# Fitting an antibody to a strand and a hydrophobic patch on TFB5

An exposed protein strand offers backbone groups that pair best at particular distances and angles, while a hydrophobic patch offers carbon surface to be shielded from water. The site studied here, on the general transcription and DNA repair factor IIH subunit TFB5 from Piroplasmida, combined the two and had charged side chains along its rim. The binder, an antibody Fv, had to accommodate all of this in a small area.

All structures and outcomes came from a predictive model, not from measurement, and real binding may differ.

Target sequence: MVSALTGTLIKCDPPTMEIIKQINESKHFIIEQIDEGVALCKDPVIHFLKDEVTRRLEIAECFVPSDAKNQESAASPSKASE

Starting antibody: VH: QVQLVQSGAEVKKPGSSVKVSCKASGGSIRGYATSWVRQAPGQGLEWMGWISLMLGKTNYAQKFQGRVIITADESSNTAYMELNSLKSEDTAVYYCAKRYFFSYDDEDSDPEYAKEIWGQGTMVTVSS VL: DIVLTQTPLSLPVSLGDQASISCRSSQSEVKEIVFIQYHWYLQKPGQSPKLLIYKISNRASGVPDRFSGSGSGTDFTLKISRVEAEDLGVYFCSQLDVHSTETFGAGTKLELK

In silico complex, binder last:
């Protein structure tokens, strides 16, 4: 029934909602996009979404300058070659 | 059907502590989350926190952080709420409630929400 | 912090009237994804609260179909098509952040004129 809301609301900032929309392209859990940061979703996806969004956000943070610092410039590649 | 029976009314002095029990029958407290909600006389409902033994987690409302301890003992099938450093504004009826707690692994629970159960309430009076 | 504002705070009715109670949610900026559910409770005098409507529009077990819930975004409504004496009491809306916190509205007292 498209005229009545029922279910769980996802609330997040707009960049995170774009991640959720990408996931929705294959999982089809969004019933209705309410506004930029609010969507109505099917309950069976709550656990999956929380984990997957967290994983994607953590990956994005790893590619920021801290990932560049994870190059083994101080670590001993010559030690490993020994 | 789960049933929740709470401990009896208590009268306490300011600065003391109270520990209210919530004994479940008809189902294991591991199977759901137990929430605690209080209601001062003539006032509305105020959520205090919850415990889930399945998830190994507790969560407290910011207002009560540092003063409330929520625990559960699976062997006695009993949840507890302890409130420390009591003040007169803590005078209230304290309720426990069975909430179907969605784990990350359990996504289908519409019928279980329809079966929410509350205890009978425990009056705690704080007066000097 | 989230505030739920219920209107009206007191709703005097005659038996057989339609009744409508509103609940509006204020929202803080969210840093992470949250999952929010809206519920309605009825508390009769001397009794524990009882779940009436969950997840905006679903009736709890044993709730008559004269109760209906609706809403969008931050505005939610409970309607009673024909008030009966057993419907009198205080109605609370709640906002549940799943696996986290819950907030209750201040309540609406449904009472006879």
């Amino acid at each position: 029934m498209v005229s009545a809301l029922t279910g769980t609301l996802i609330k997040c900032d707009p960049p995170t909602m774009e991640i959720i929309k990408q996931i929705n392209e294959s999982k089809h859990f969004i019933i209705e996009q309410i506004d930029e940061g609010v969507a109505l979703c099917k309950d069976p996806v709550i656990h999956f979404l929380k984990d997957e969004v967290t994983r994607r956000l953590e990956i994005a943070e790893c590619f920021v300058p801290s990932d560049a610092k994870n190059q083994e410039s101080a670590a001993s590649p010559s030690k490993a070659s020994e | 059907q789960v049933q929740l029976v709470q401990s009896g009314a208590e009268v306490k002095k300011p600065g003391s502590s109270v520990k209210v029990s919530c004994k479940a029958s008809g189902g294991s407290i591991r199977g759901y989350a137990t929430s605690w909600v209080r209601q001062a006389p003539g006032q509305g409902l105020e959520w205090m926190g919850w415990i889930s033994l399945m998830l190994g987690k507790t969560n407290y409302a910011q207002k009560f952080q540092g003063r409330v301890i929520i625990t559960a003992d699976e062997s006695s099938n009993t949840a507890y709420m302890e409130l420390n450093s009591l003040k007169s504004e803590d005078t209230a009826v304290y309720y426990c409630a069975k909430r179907y707690f969605f784990s990350y692994d359990d996504e289908d629970s519409d019928p279980e929400y329809a079966k929410e159960i509350w205890g009978q309430g425990t009056m705690v009076t704080v007066s000097s | 912090d989230i505030v739920l504002t219920q209107t009206p705070l007191s709703l005097p009715v005659s038996l057989g009237d339609q009744a409508s109670i509103s609940c509006r949610s204020s929202q803080s900026e969210v840093k992470e994804i949250v999952f929010i559910q809206y519920h309605w409770y009825l508390q009769k005098p001397g009794q524990s609260p009882k779940l009436l409507i969950y997840k905006i529009s679903n009736r709890a077990s044993g709730v008559p179909d004269r109760f209906s819930g609706s809403g969008s975004g931050t505005d939610f409504t409970l309607k009673i098509s024909r008030v009966e004496a057993e419907d009198l009491g205080v109605y609370f809306c709640s906002q549940l952040d799943v696996h986290s916190t819950e907030t209750f509205g201040a309540g609406t007292k449904l009472e006879l004129k």

Residues were numbered sequentially along each chain, without an antibody numbering scheme. Each variant was made from, and compared with, the best design so far, called the reference.

## CDR-L1 along the target strand

In the starting model, CDR-L1 ran beside target T8 to K11 and reached toward helical residues including target I20, I46 and L49. CDR-L2 lay near target L5 to G7 and D43, and CDR-H3 met target H47.

Light E32D/V34N had a strongly negative predicted effect. Light E32 had only grazed target K11 and C12, whereas light V34 had rested against target K11 and shared a backbone hydrogen bond with it. The variant could not be placed reliably, leaving its contacts unknown. Valine favors an extended backbone more than asparagine does, so weaker strand pairing was a plausible cause, although the two changes were not separated.

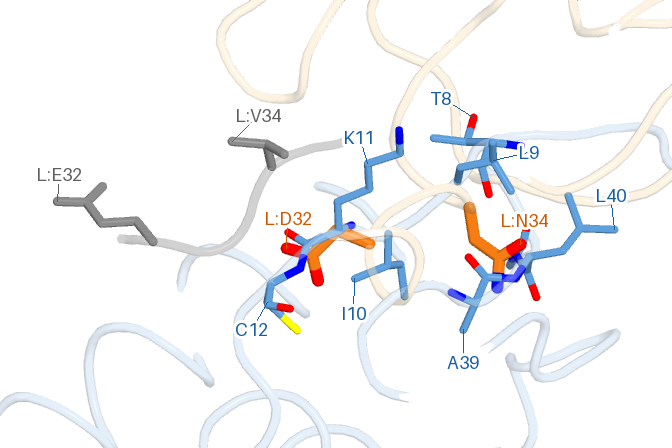
Light E32D/V34N overlaid on the reference pose near target T8 to C12, with old side chains in gray, new ones in orange and target residues in blue. In every panel, a dashed line is a polar contact in that particular model; the description keeps to bonds found in a majority of the models.

With light V34W alone, predicted affinity was far lower, and no dependable binding arrangement emerged. Tryptophan has the same backbone groups that valine had used to pair with target K11, and ample nonpolar surface. Its failure suggested that the compact, branched shape of valine mattered more than hydrophobicity alone.

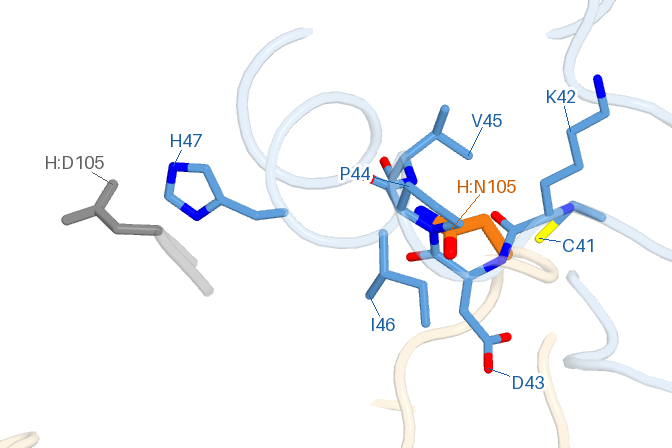
Light V34W with target I10, K11, T16, V53 and L57.

Heavy D105N with light I36Y also gave much lower predicted affinity. Heavy D105 had made no lasting contact, while light I36 had paired its backbone with target L9 and leaned on target K11. The new complex was too uncertain to inspect. A bulky ring may have disturbed the paired strand, though the lost heavy-chain charge could also have contributed.

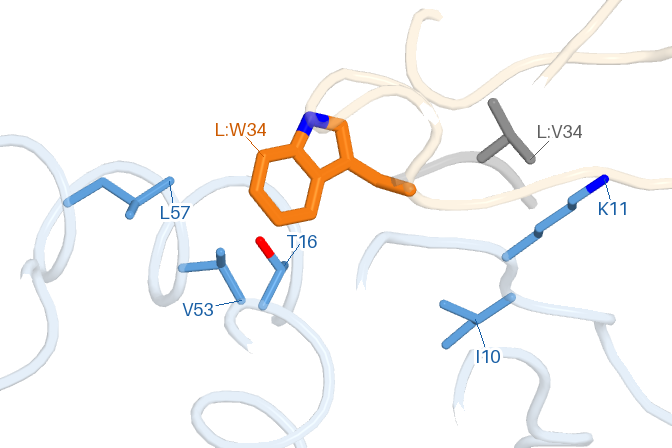
Heavy D105N overlaid on the reference pose near target C41 to H47.

For heavy Y104V with light Y38W, the predicted effect was negative. The valine still touched target H47, as the tyrosine had. Light Y38, however, had lain against target L9 and hydrogen-bonded to target K11, and tryptophan lost that bond while only brushing L9. Light V30 gained a contact with target K11. The losses pointed toward light Y38W as the costlier change, without proving it.

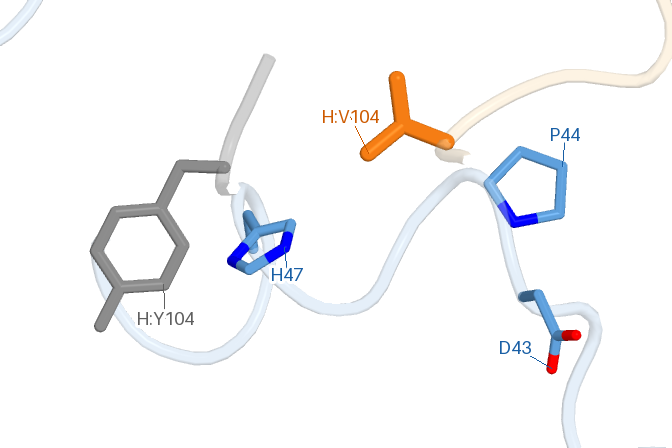
Heavy Y104V near target D43, P44 and H47, with the reference overlaid on the new pose.

## CDR-H3 and the neighboring light-chain loops

Combining heavy E107H with light I56W lowered predicted affinity sharply. Both original residues had been marginal, with heavy E107 skimming target P44 and light I56 skimming target L5 and G7. These faint contacts did not explain the loss, and the variant had no trustworthy placement to add to them.

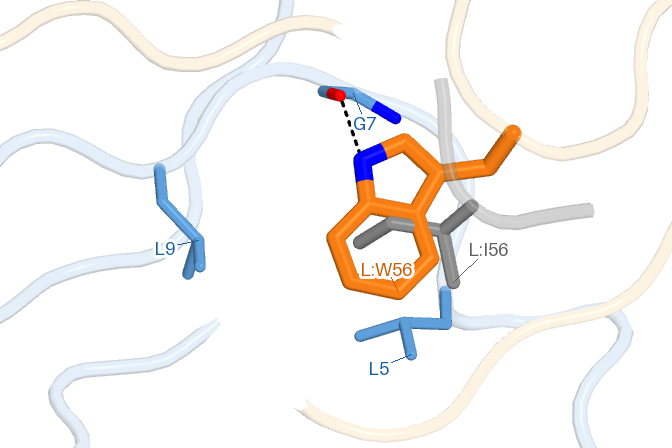
Light I56W with target L5, G7 and L9.

Heavy E107K with light Y38E had a large negative predicted effect. The model did not settle on a complex. Glutamate might seem a natural partner for target K11, but it removed the ring that had covered target L9, and burying a charge beside leucine is costly. The charge reversal near target P44 was another possible cause.

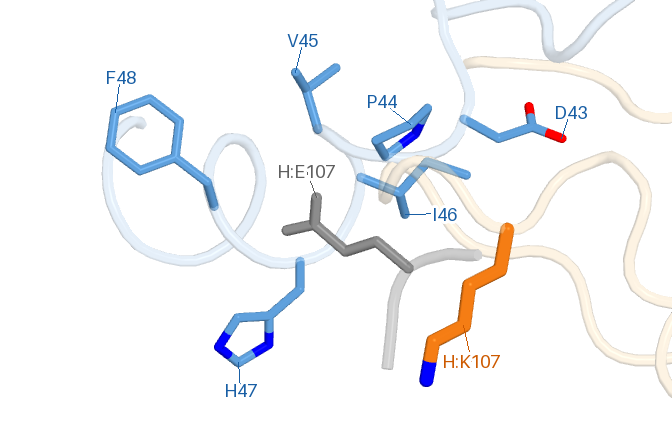
Heavy E107K overlaid on the reference pose near target D43 to F48.

When heavy D105L was paired with light I33D, predicted affinity fell steeply. Heavy D105 had no regular partner, but light I33 had nestled among target I10, C12, I20 and V53. Aspartate would have had to shed water there with no countercharge to compensate. That was the likelier explanation, although the changes were not isolated and the new geometry was unresolved.

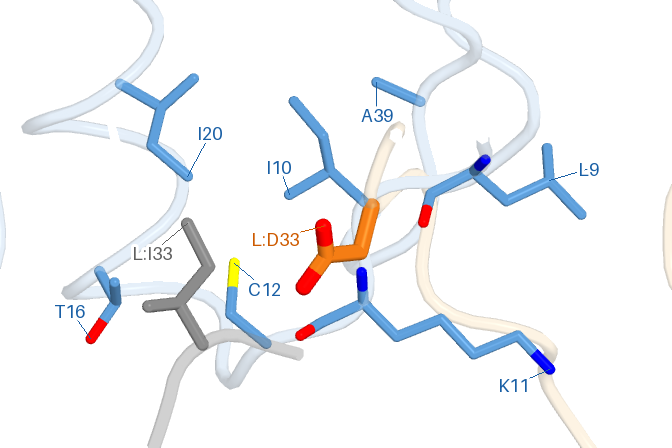
Light I33D overlaid on the reference pose near target I10, C12, T16 and I20.

Heavy Y104W/D105E left predicted affinity about the same, and the reference was retained. Tryptophan lay against target H47 as tyrosine had, and glutamate, like aspartate, found no stable partner. Both the aromatic character and the charge were conserved, which fitted the neutral result.

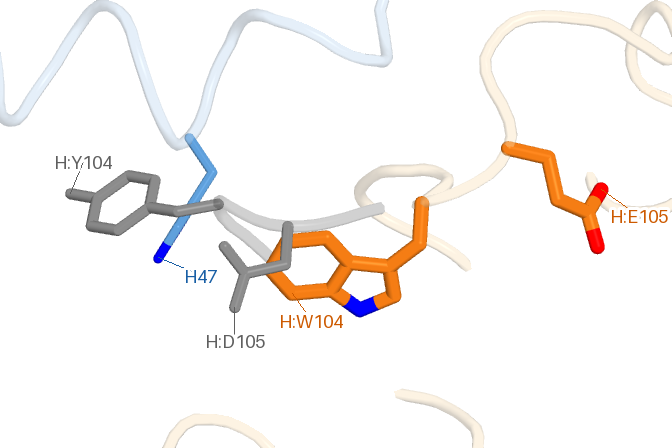
Heavy Y104W/D105E with target H47, the reference overlaid on the new pose.

The predicted effect of heavy S103Y with light E32W was strongly negative. Heavy S103 had just reached target H47, and light E32 had sat at the fringe of target K11 and C12. No reliable complex was obtained. The large rings may have lacked room, or the acid near target K11 may have been useful, but such slight contacts could not settle the matter.

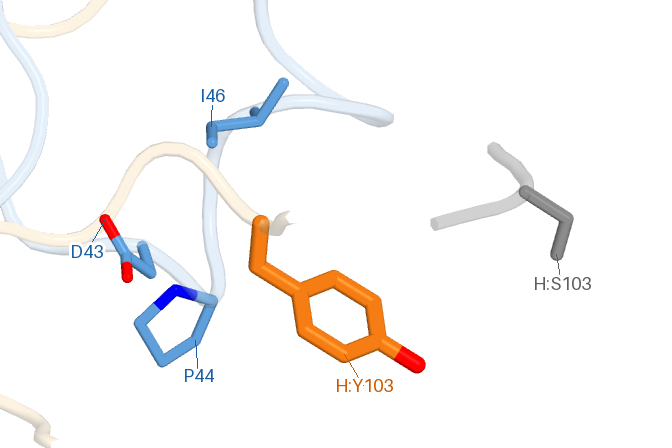
Heavy S103Y overlaid on the reference pose near target D43, P44 and I46.

Light Q37I/Y38F led to far lower predicted affinity. Light Q37 had touched and hydrogen-bonded to target T8, and light Y38 had bonded to target K11 while covering target L9. The changes kept similar bulk but removed the amide and the hydroxyl. Although the variant could not be positioned with confidence, the result suggested that at least one of these polar groups helped align the loop.

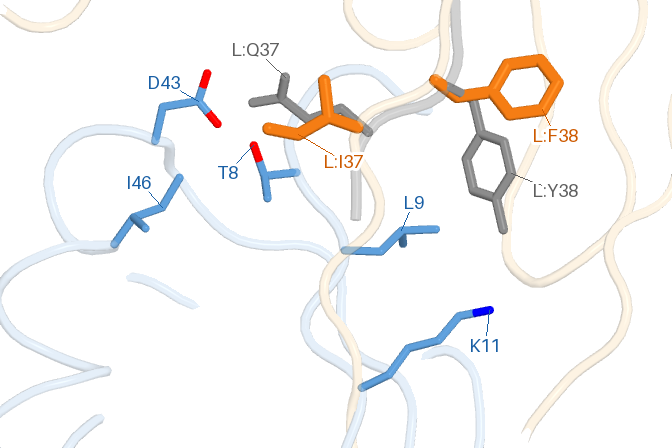
Light Q37I/Y38F overlaid on the reference pose near target T8, L9 and K11.

## The hydrophobic patch and its surroundings

Light F35Y, the addition of a single hydroxyl, had a strongly negative predicted effect. The phenylalanine had sat between strand and helix, surrounded by target T8, I10, I46, L49 and K50. With tyrosine, the model found no convincing fit. The pocket probably offered the hydroxyl too little room or no partner to replace water, a reminder that a change conservative on the surface can be drastic when buried.

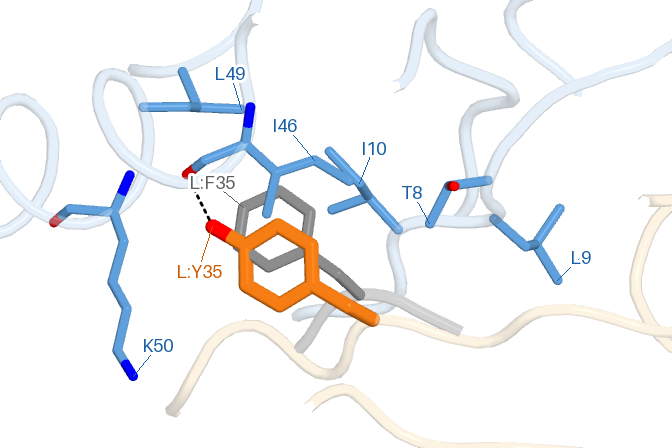
Light F35Y among target T8, I10, I46, L49 and K50.

With heavy F101D, predicted affinity was higher, and this variant became the reference. Neither phenylalanine nor aspartate at this CDR-H3 position made a persistent contact with the target, so the contacts did not explain the gain. An indirect effect on loop shape or overall charge was possible.

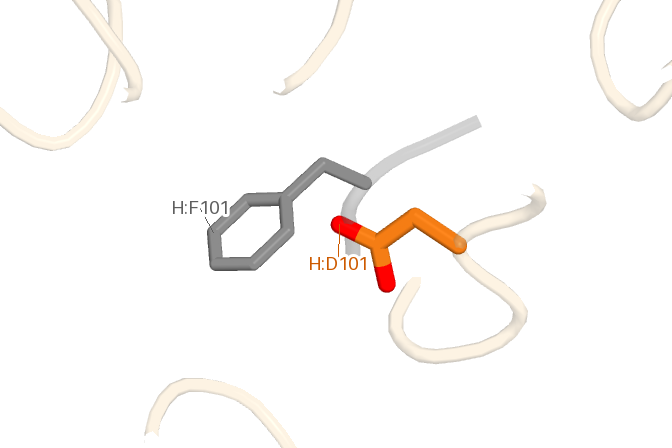
Heavy F101D, with no target residue close enough to be drawn.

Light F35Q/I36V, made on top of heavy F101D, gave much lower predicted affinity. Of the pocket residues that phenylalanine had touched, glutamine reached only target I46. The valine kept the backbone bond to target L9 and lay against target L9 and K11. The antibody also shifted, with light I33 trading target I10 for T16. Since the backbone bond survived, the poorly filled pocket seemed the more probable cause.

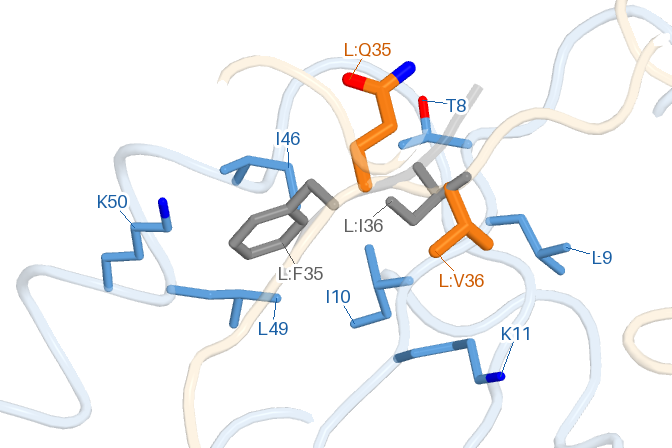
Light F35Q/I36V with target T8 to K11, I46, L49 and K50.

For light Q37F/K55Y, the predicted effect was markedly negative. Light Q37 had hydrogen-bonded to target T8. Light K55, in CDR-L2, had formed a salt bridge with target D43, a backbone hydrogen bond to target T6 and a contact with target G7. The variant's placement was uncertain, but its rings could supply neither the amide nor the positive charge, and either loss may have mattered.

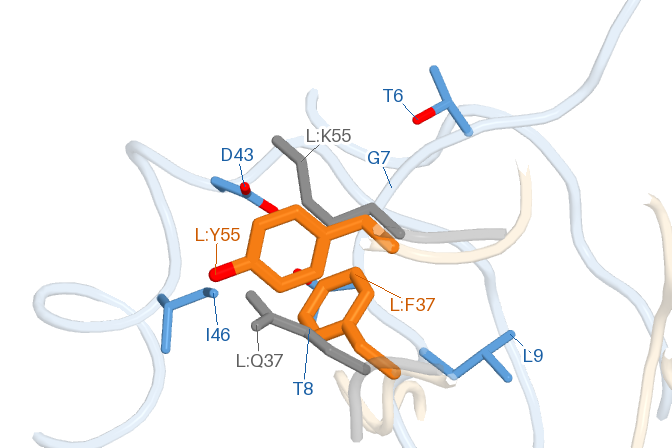
Light Q37F/K55Y overlaid on the reference pose near target T6, G7, T8 and D43.

Heavy E107D made no appreciable difference to predicted affinity and was not kept. In this reference heavy E107 had no consistent target contact, and the shorter acid had none either. Side-chain length appeared unimportant here. Whether charge mattered remained open, because histidine and lysine had each come with a light-chain change.

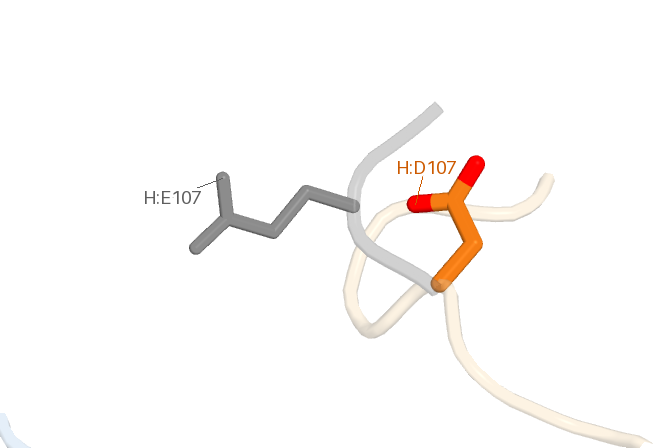
Heavy E107D, with no target residue within drawing distance.

## The light-chain flanks and center

Light V30P/N58S had a positive predicted effect and joined heavy F101D in the reference. Light V30 had touched target C12, and proline touched both K11 and C12. In CDR-L2, serine preserved the hydrogen bond that asparagine had made to target T6. Elsewhere, light I33 lost its contact with target V53. Proline restricts the backbone and may have steadied CDR-L1, but neither change could be credited alone.

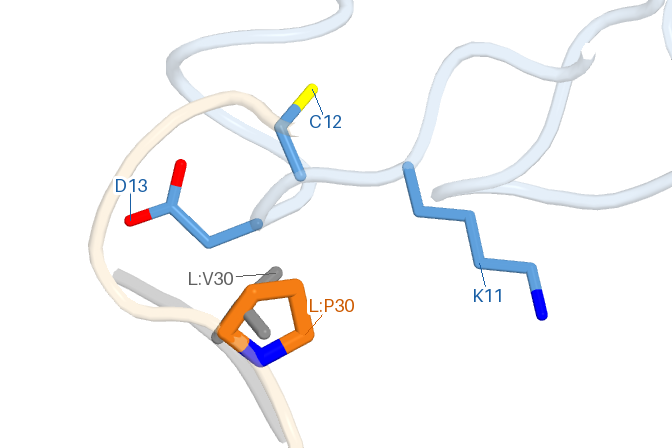
Light V30P with target K11, C12 and D13.

Predicted affinity was lower with light P30W/F35I. Tryptophan kept proline's contacts with target K11 and C12 and added a backbone hydrogen bond with target D13. Isoleucine held on to target I46 and K50 but no longer reached T8, I10 or L49. Light I33 also lost its packing against target C12, as did light V34 against target K11. The reduced packing apparently outweighed the new bond.

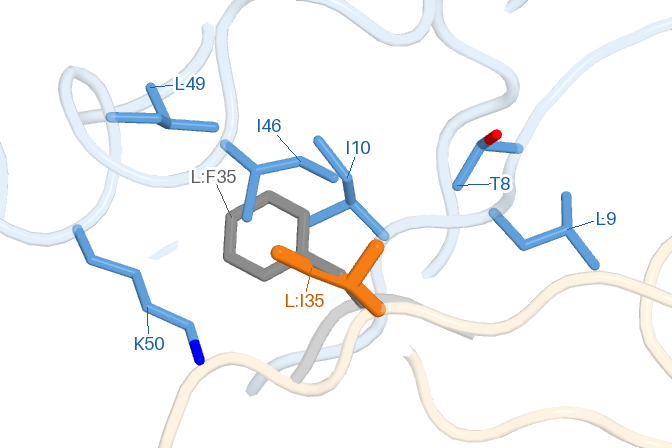
Light F35I among target T8, I10, I46, L49 and K50.

Light F35L, on its own, had a negative predicted effect. Leucine touched target I10 and I46 but gave up T8, L49 and K50, while light I33 gained target L49 and lost C12. Hydrophobicity alone was seemingly not enough, and the broad, flat ring of phenylalanine appeared to span this pocket better than an aliphatic side chain.

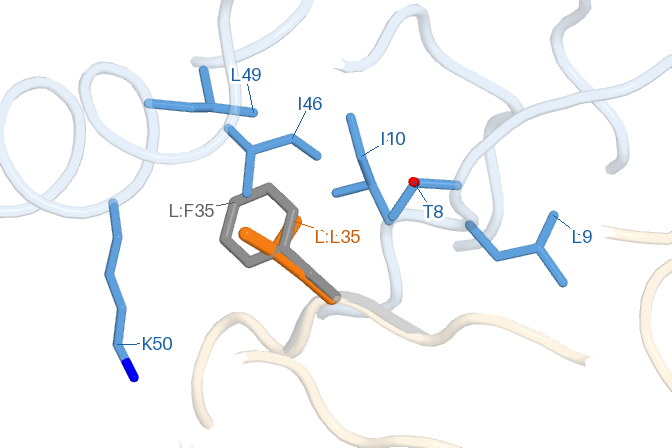
Light F35L among target T8, I10, I46, L49 and K50.

## The interface as a whole

The best design carried heavy F101D and light V30P/N58S. Its predicted affinity was higher than that of the starting antibody, and its interface was modelled with moderate confidence.

Final antibody: VH: QVQLVQSGAEVKKPGSSVKVSCKASGGSIRGYATSWVRQAPGQGLEWMGWISLMLGKTNYAQKFQGRVIITADESSNTAYMELNSLKSEDTAVYYCAKRYDFSYDDEDSDPEYAKEIWGQGTMVTVSS VL: DIVLTQTPLSLPVSLGDQASISCRSSQSEPKEIVFIQYHWYLQKPGQSPKLLIYKISSRASGVPDRFSGSGSGTDFTLKISRVEAEDLGVYFCSQLDVHSTETFGAGTKLELK

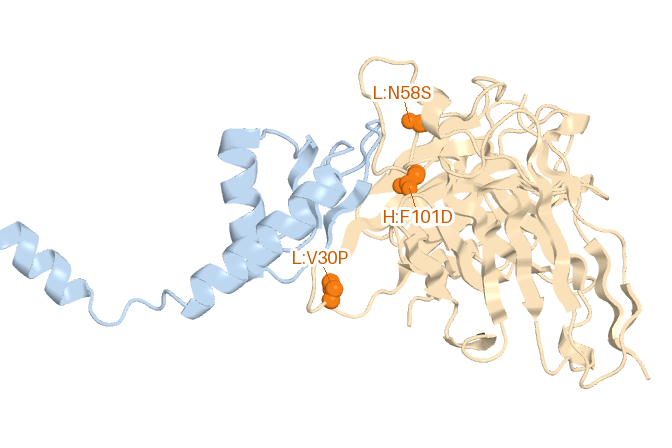
The final complex, with the target in pale blue, the antibody in pale orange and the side chains of heavy F101D and light V30P/N58S as orange spheres.

The predictions favored an interface carried by the light chain. The clearest preference was for phenylalanine at light 35, between the target strand and the helix bearing I46, L49 and K50. Around it, they favored branched hydrophobic residues, with light I33 against target I10, C12 and I20, and light V34 and I36 pairing their backbones with target K11 and L9.

The favored polar contacts were light Q37 with target T8, light K55 with target D43, and light S57 and S58 with target A4 to T6. Light Y38 covered target L9, and light P30 suited the flank at target K11 and C12. Among these contact positions, only light 34 and 35 were changed singly, so the other preferences were less certain. In CDR-H3, conservative changes were tolerated, and aspartate was preferred to phenylalanine at heavy 101 without any lasting contact.

The predictions argued against smaller or more polar side chains at light 35 and a bulky ring at light 34. More tentatively, they disfavored a ring at light 36, a charge at light 33, and the removal of polar groups facing target T8, K11 and D43.